Q: The target is a 4Fe-4S ferredoxin from Sutterellaceae: MAMSITEACIGCGVCLPECPNGAIDTDDSGRYFIRFGLCTECLTVHERPRCLSLCPIPQCIEPSQRRTETKEDLLRKVHRIAIHRAFRALDSAEGN

The starting nanobody, numbered sequentially along its chain, is: QVQLQESGGGLVQAGGSLRLSCAVSGSLSSNNLMGWYRQAPGKQREFVASIFSFGITFYRDSVKGRFTISRDNAKNTVYLQMNSLKPEDTAVYYCNAINFPYYTYYNDDPYWGQGTQVTVSS

A model of the two together, with the target as the first chain:
Amino acid sequence: MAMSITEACIGCGVCLPECPNGAIDTDDSGRYFIRFGLCTECLTVHERPRCLSLCPIPQCIEPSQRRTETKEDLLRKVHRIAIHRAFRALDSAEGN
Amino acid sequence: QVQLQESGGGLVQAGGSLRLSCAVSGSLSSNNLMGWYRQAPGKQREFVASIFSFGITFYRDSVKGRFTISRDNAKNTVYLQMNSLKPEDTAVYYCNAINFPYYTYYNDDPYWGQGTQVTVSS
């Protein structure tokens, strides 16, 4: 399911540095959102989504309406993100 | 400072077996992912197998059933048992380690080994 940021968000930014996958970003208008493809609901890192625990605004962080993700789906997402990390490091070192 | 050292590569006939080892010097976080990648001449590096510190494994489809990844957390060592080897498995095999959680500002990973050559003759 991933987490999502609702219109209740005040833009305080406290969640941004605390996301273990860097899934929180801003759009062109400065509105905060969570990238579905990078949100693992903090599986393997925290018991509950860290952004939800940190956010001071009621109903700002809620489960996404995109689609249901099982624990197995989220674990595959964790792994896919890690594989991408490994390859991005190789791309950064391409000039060697 | 984390360093990875692969060993166990070599020349083997098709159908044979090899066991690769990757020893970690230094400290990884308690929550980490270690794995094997390979690169054949003229090709891009590709994922082979990985294992989380908590024991769950993932494999490239073409090696499932033939390769087994395992780890000994007490020794900070990861193994790749490669059975039923094929000429297509010929490559330099690289060990990789990634710590969790990942924060772009704080993490020095991923860490890569220097590679070990595996050559499978027909």
């Amino acid at each position: 399911m991933a987490m999502s940021i609702t219109e209740a968000c005040i833009g305080c930014g406290v969640c941004l540095p605390e996301c273990p996958n860097g899934a929180i970003d801003t759009d062109d208008s400065g509105r905060y959102f969570i990238r579905f493809g990078l949100c693992t609901e903090c599986l393997t890192v925290h018991e509950r989504p860290r952004c939800l625990s940190l956010c001071p605004i009621p109903q700002c962080i809620e489960p996404s309406q995109r689609r249901t993700e099982t624990k197995e789906d989220l674990l595959r997402k964790v792994h896919r993100i890690a594989i991408h990390r490994a390859f991005r490091a190789l791309d950064s070192a391409e000039g060697n | 400072q984390v360093q990875l050292q692969e060993s166990g590569g070599g020349l083997v006939q098709a159908g044979g077996s090899l066991r690769l080892s990757c020893a970690v010097s230094g400290s990884l976080s308690s929550n980490n992912l270690m794995g094997w990648y390979r690169q054949a001449p003229g090709k891009q590096r590709e994922f082979v197998a990985s294992i989380f510190s908590f024991g769950i494994t993932f494999y490239r489809d073409s090696v499932k059933g033939r390769f087994t990844i395992s780890r000994d957390n007490a020794k900070n060592t990861v193994y790749l048992q490669m059975n039923s080897l094929k000429p297509e498995d010929t490559a330099v095999y690289y060990c990789n380690a990634i710590n969790f959680p990942y924060y772009t500002y704080y993490n020095d990973d991923p860490y890569w080994g220097q590679g070990t050559q595996v050559t499978v003759s027909s």

A: All structures and binding outcomes here are computed predictions, not assay measurements.

Q: Would F52L+I98Y+P101Y+Y103V change the nanobody's predicted binding?

A: Yes, it is predicted to bind far more weakly. In CDR2, F52 originally rests against target L75, V78 and H79. In CDR3, I98 meets target A82 and R85, P101 meets P20 and V45, and Y103 covers E18 to P20. The mutant has no reliable placement, so its new contacts are unknown. The starting design remains the template.

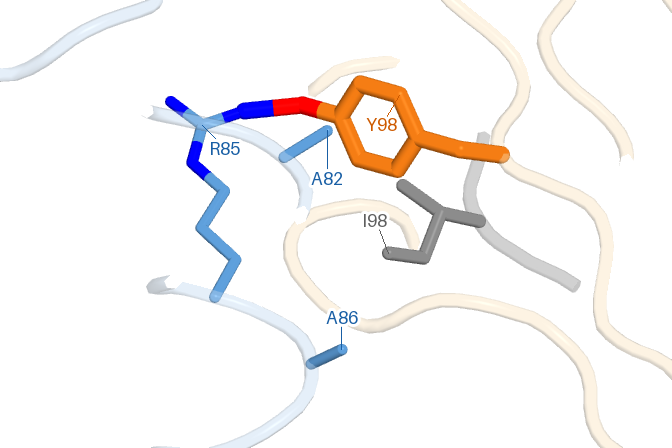
I98Y beside target A82, R85 and A86, with the old side chain gray, the new one orange and target residues blue. The close-ups each come from a single predicted structure, whose polar contacts are dashed; the discussion ignores those that don't recur across predictions.

Q: Might N96L+N99P+P101R+D108Y be expected to bind more poorly?

A: No, it is predicted to bind better and becomes the template. All four substitutions lie in CDR3. D108 has no stable contact, whereas Y108 hydrogen-bonds to target N21 and lies against I81, A82 and R85, a mixed surface suited to a ring with a polar tip. L96 presses on target A86, which N96 only grazes.

There are costs: P99, lacking a backbone NH, loses the hydrogen bond to target R85, and R101 gives up proline's packing on target P20 and V45. The nanobody also shifts, and its framework R45 forms salt bridges with target D91 and E94. The gain belongs to the whole set.

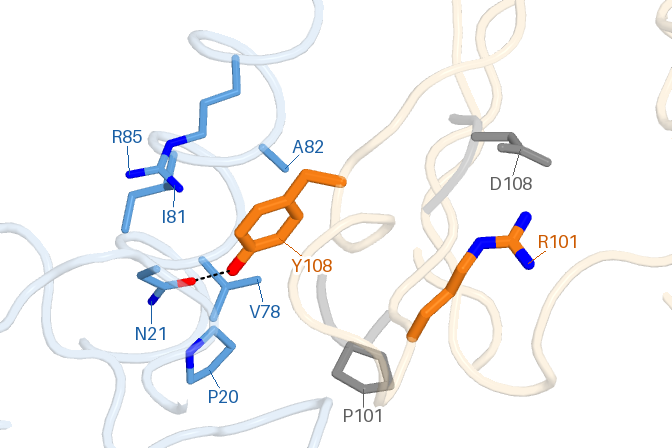
D108Y and P101R near target P20, N21, I81, A82 and R85, with the old binder laid onto the new pose.

Q: Is L33F+F52I+R101K predicted to bind less or more avidly than the template?

A: Much less avidly, with no dependable pose. In the template, CDR1's L33 and CDR2's F52 both lean on target H79, while R101 only brushes target V45. Enlarging one neighbor of the histidine and removing the other's ring may spoil the fit.

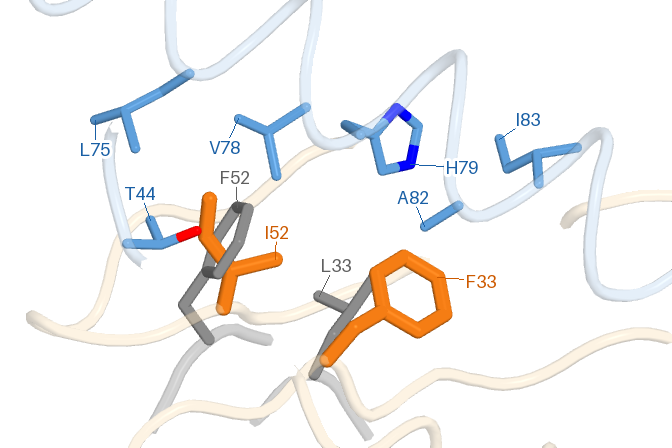
F52I and L33F around target L75, V78, H79 and A82.

Q: Does F52S+F100N+R101M+T104P hold the target more tightly in the model?

A: Seemingly not; its predicted grip loosens greatly, and no clear arrangement emerges. The template's F52 and F100 both cover target V78, whereas R101 and T104 are peripheral. Small polar replacements for the rings would probably leave that hydrophobic patch poorly covered.

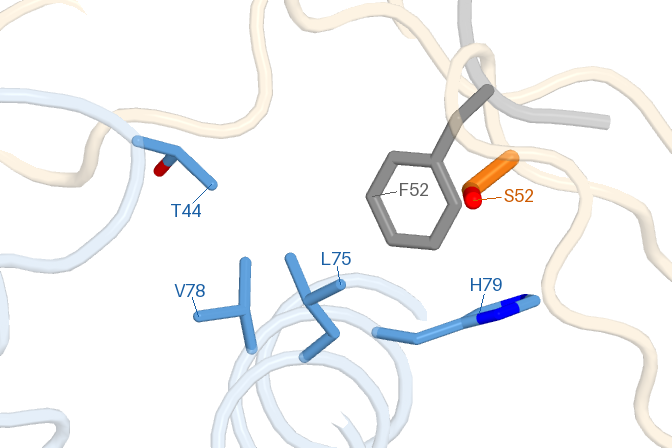
F52S near target T44, L75, V78 and H79.

Q: Is F52Q+F54Y+Y102W+P110K predicted to be worse at binding?

A: Yes, far worse, and its placement is uncertain. Besides F52, it alters F54, which sits on target T44 and L75; Y102, on V45 and H46; and P110, on A86 and A89. Lysine seems ill suited to those alanines, though any of the substitutions could be responsible.

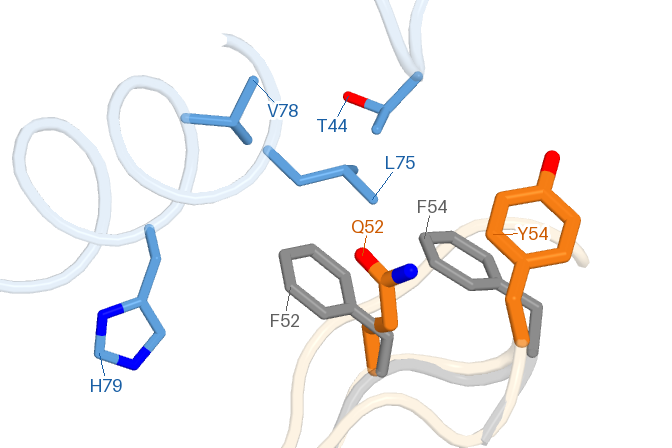
F52Q and F54Y near target T44, L75, V78 and H79, laid onto the template's pose.

Q: Would L33Q+F54L+T104Y bind any differently?

A: Yes, more weakly, by prediction. Q33 leaves target H79 and only skims A82. L54 abandons target L75 for V45 and H46, adding a backbone hydrogen bond with T44, while Y104 finds no lasting partner. As the nanobody moves, its N31 loses a hydrogen bond to target T44, and its R45 loses the bridge to D91. The new contacts apparently fail to compensate.

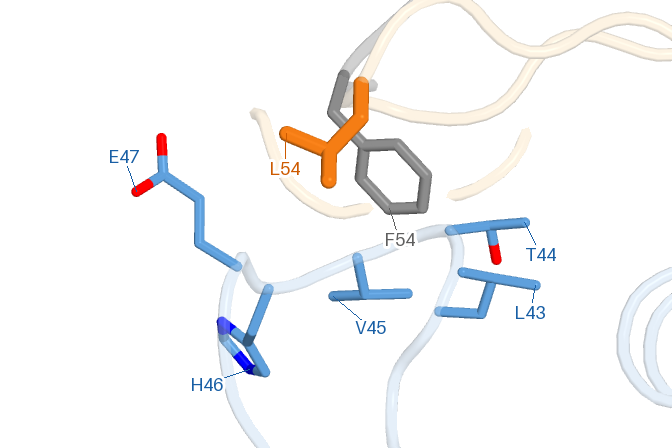
F54L beside target T44, V45 and H46, with the old binder laid onto the new pose.

Q: Might L96R+Y102N+P110Q be expected to bind more poorly?

A: Yes, poorer binding is expected. R96 keeps leucine's contact with target A86 and adds a hydrogen bond to the backbone of A82. However, N102 lets go of target V45 and H46, and Q110 only grazes the alanines that proline fits against. The pose shifts, breaking the salt bridges from nanobody R45, which may outweigh the new bonding.

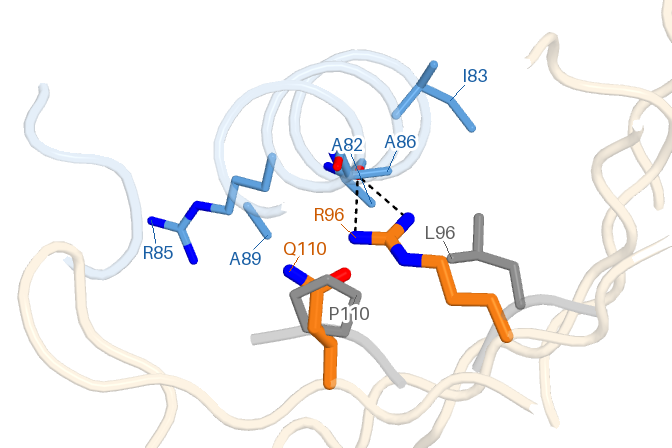
L96R and P110Q along target A82, R85, A86 and A89.

Q: Does F58L+I98L+P110I bind less or more avidly?

A: Far less avidly, according to the prediction, which settles on no pose. In the template, CDR2's F58 lies against target R76 and H79, I98 against A82 and A86, and P110 against A86 and A89. Every replacement is still hydrophobic, suggesting that shape matters along this helix.

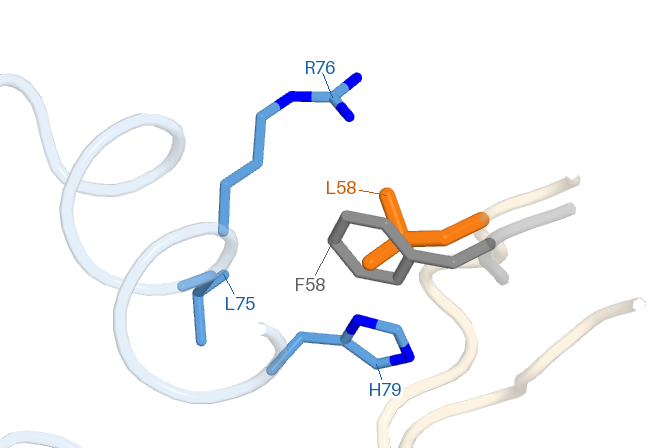
F58L near target L75, R76 and H79.

Q: Is L33W+L96R+Y102D modelled as holding on more tightly?

A: No, its modelled grip is much looser and its position unresolved. Tryptophan may be too bulky for leucine's place against target H79. The other substitutions put charges where L96 meets target A86 and Y102 meets V45 and H46.

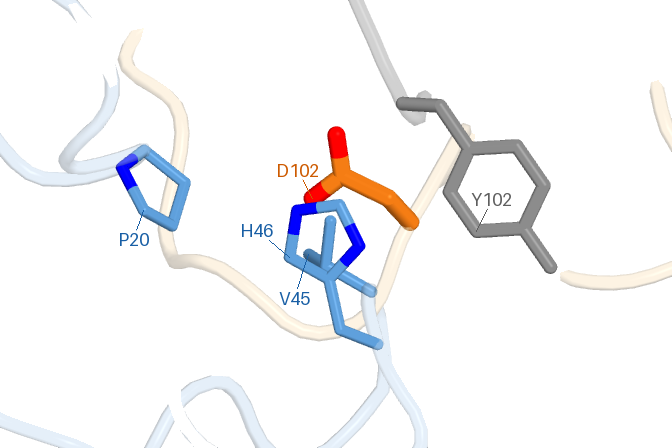
Y102D near target P20, V45 and H46, laid onto the template's pose.

Q: Is F58Y+Y102S+T104E worse at binding than the template?

A: No, it is predicted to be better and becomes the new template. Y58 preserves the ring's contact with target R76 and H79, and its hydroxyl allows a hydrogen bond to the R76 backbone. Where T104 only brushes target P20, E104 lies along P20, N21 and G22, and nanobody N107 gains a hydrogen bond to N21. S102 keeps only faint contact with target V45 and H46, so a ring there appears dispensable in this combination.

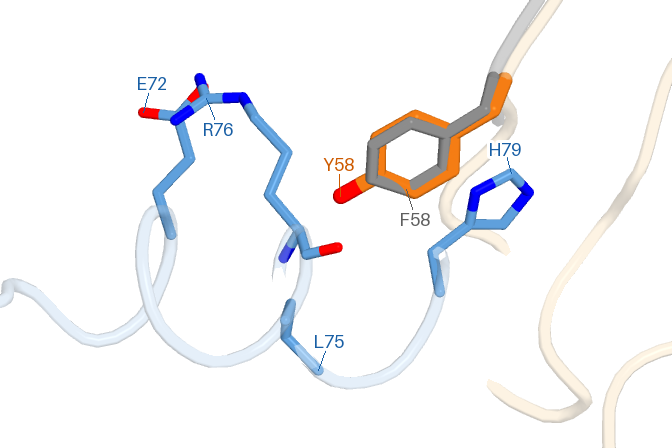
F58Y beside target E72, L75, R76 and H79.

Q: Would N31D+S50Y+F100T+N107Y alter predicted binding?

A: Yes, it is predicted to be far weaker, without a trustworthy pose. The template's N31 hydrogen-bonds to the backbone of target T44, S50 to H79, and N107 to N21 and the P20 backbone. Aspartate cannot donate such a bond, tyrosines may not fit, and T100 offers less cover for target V78.

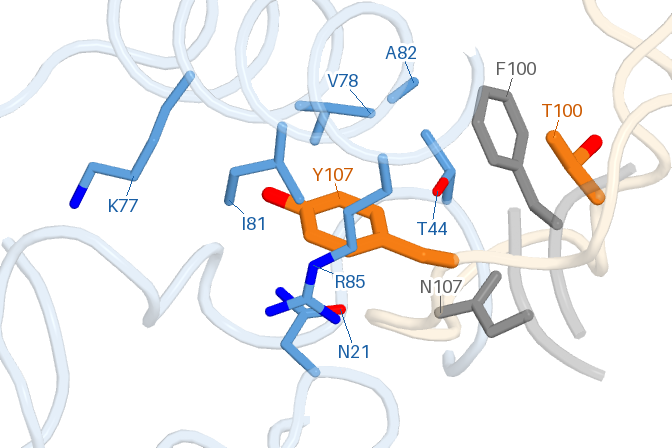
N107Y and F100T near target N21, T44, V78 and I81, laid onto the template's pose.

Q: Might L33A+F54M+N107T be expected to bind more poorly?

A: Yes, much poorer binding is expected, and the placement is unclear. Alanine probably falls short of target H79, methionine lacks the flat face that F54 offers target T44 and L75, and threonine may not reproduce N107's hydrogen bonds.

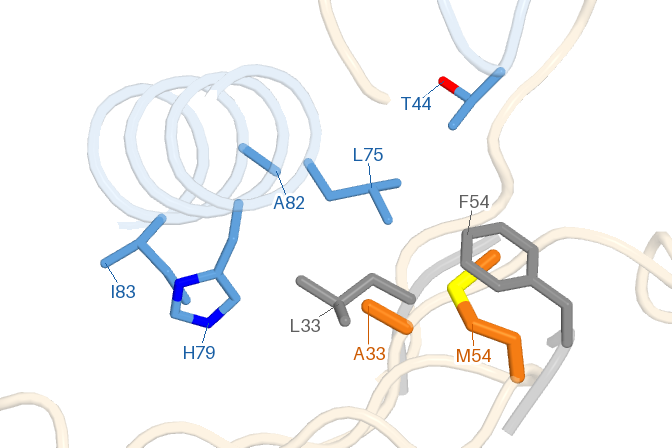
F54M and L33A near target T44, L75, H79 and A82.

Q: Is S50L+F52K+Y58Q+F100K predicted to bind less or more avidly?

A: Far less avidly, with no convincing complex. The template's S50, F52 and Y58 all engage target H79, and F52 and F100 cover V78. The mutant removes the serine hydroxyl and all three rings, and lysines would be awkward to bury against valine.

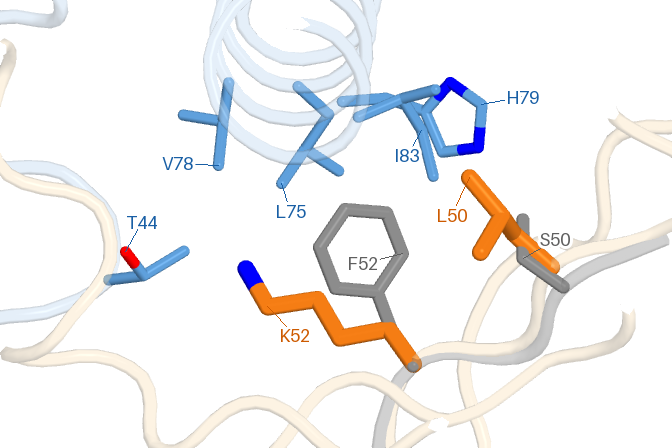
F52K and S50L near target L75, V78, H79 and I83, laid onto the template's pose.

Q: Does S50N+I56M+R101M hold on more tightly?

A: Seemingly not; its predicted grip loosens sharply. The local contacts do not explain this: N50 retains serine's hydrogen bond to target H79, M56 meets target L75 more fully than isoleucine does, and position 101 stays marginal. The cause may be a shifted pose, in which framework Y37 leaves target L90 and R45 loses its bridges to D91 and E94.

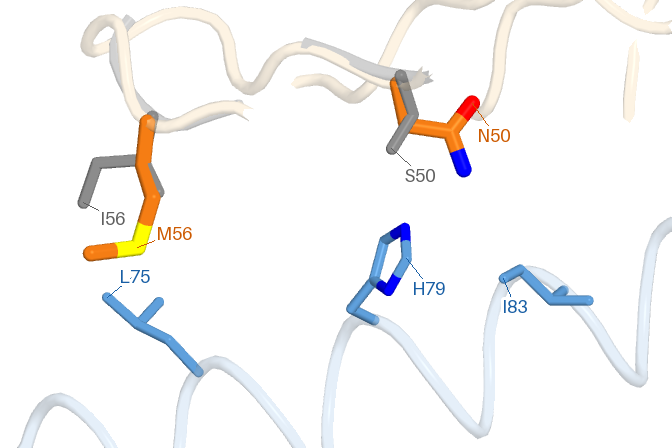
S50N and I56M beside target L75, H79 and I83.

Q: Is F100I+N107D+P110K expected to be worse at binding?

A: Yes, far worse, with no reliable pose predicted. I100 lacks the ring that spans target T44 and V78, D107 cannot donate a side-chain hydrogen bond to the P20 backbone, and K110 brings charge to target A86 and A89. Their effects cannot be separated.

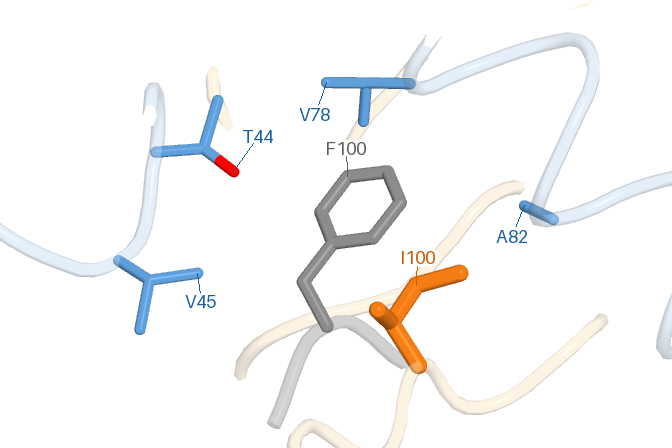
F100I near target T44, V45, V78 and A82.

Q: Would Y58I+S102R+Y108L bind any differently?

A: Yes, it is predicted to bind more weakly. I58 keeps target H79 but loses R76 and its hydrogen bond. L108 retains only target R85, giving up N21, I81 and A82, and nanobody E104 slips off target P20 and N21. R102 gains packing and a backbone hydrogen bond with target H46, apparently too little to replace the tyrosines.

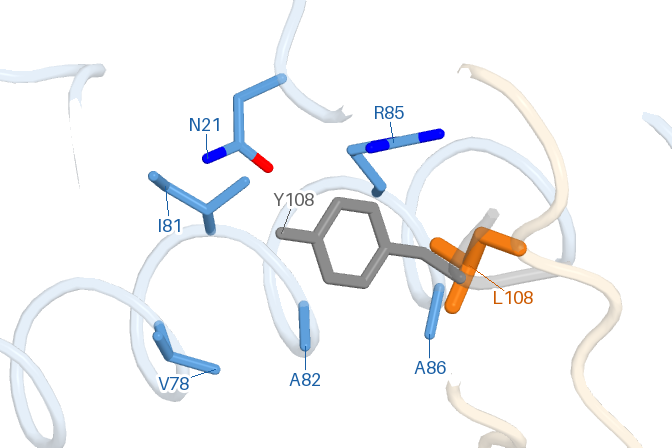
Y108L near target N21, I81, A82 and R85.

Q: Which design comes out best overall?

A: The template carrying F58Y+N96L+N99P+P101R+Y102S+T104E+D108Y has a confidently modelled interface and is predicted to bind far better than the start: QVQLQESGGGLVQAGGSLRLSCAVSGSLSSNNLMGWYRQAPGKQREFVASIFSFGITYYRDSVKGRFTISRDNAKNTVYLQMNSLKPEDTAVYYCLAIPFRSYEYYNYDPYWGQGTQVTVSS

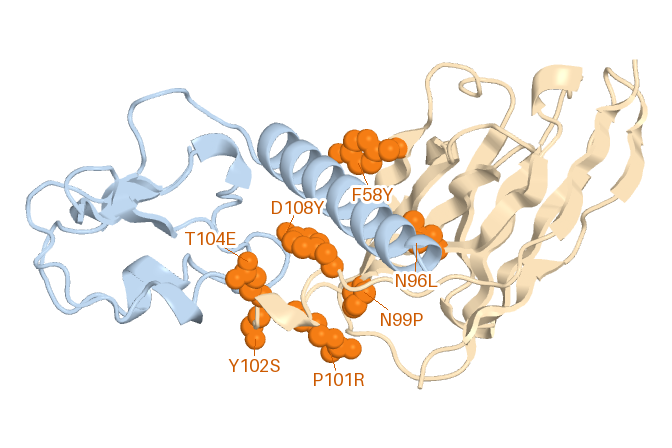
The final complex, with the target pale blue, the nanobody pale orange and side chains that differ from the start as orange spheres.

Q: What does this target want from a binder?

A: The predictions favor close-fitting cover of the target helix from L75 to E94, although no substitution is tested alone. Around target V78 and H79, they favor phenylalanines at nanobody positions 52, 54 and 100, leucine at 33, a small hydrogen-bonding serine at 50 and tyrosine at 58. Target A82, A86 and A89 suit the compact, nonpolar L96, I98 and P110. Further along, framework Y37 and W112 cover target L90, while R45 pairs with the acidic D91 and E94.

At the target's P20 to G22 loop, the predictions favor polar contacts from nanobody N107 and Y108, with E104 alongside. They disfavor stripping the rings from 52, 58, 100 or 108, resizing 33 or 50, and placing long polar side chains at 110. An added local contact is also a poor bargain when the nanobody shifts and R45 loses its partners.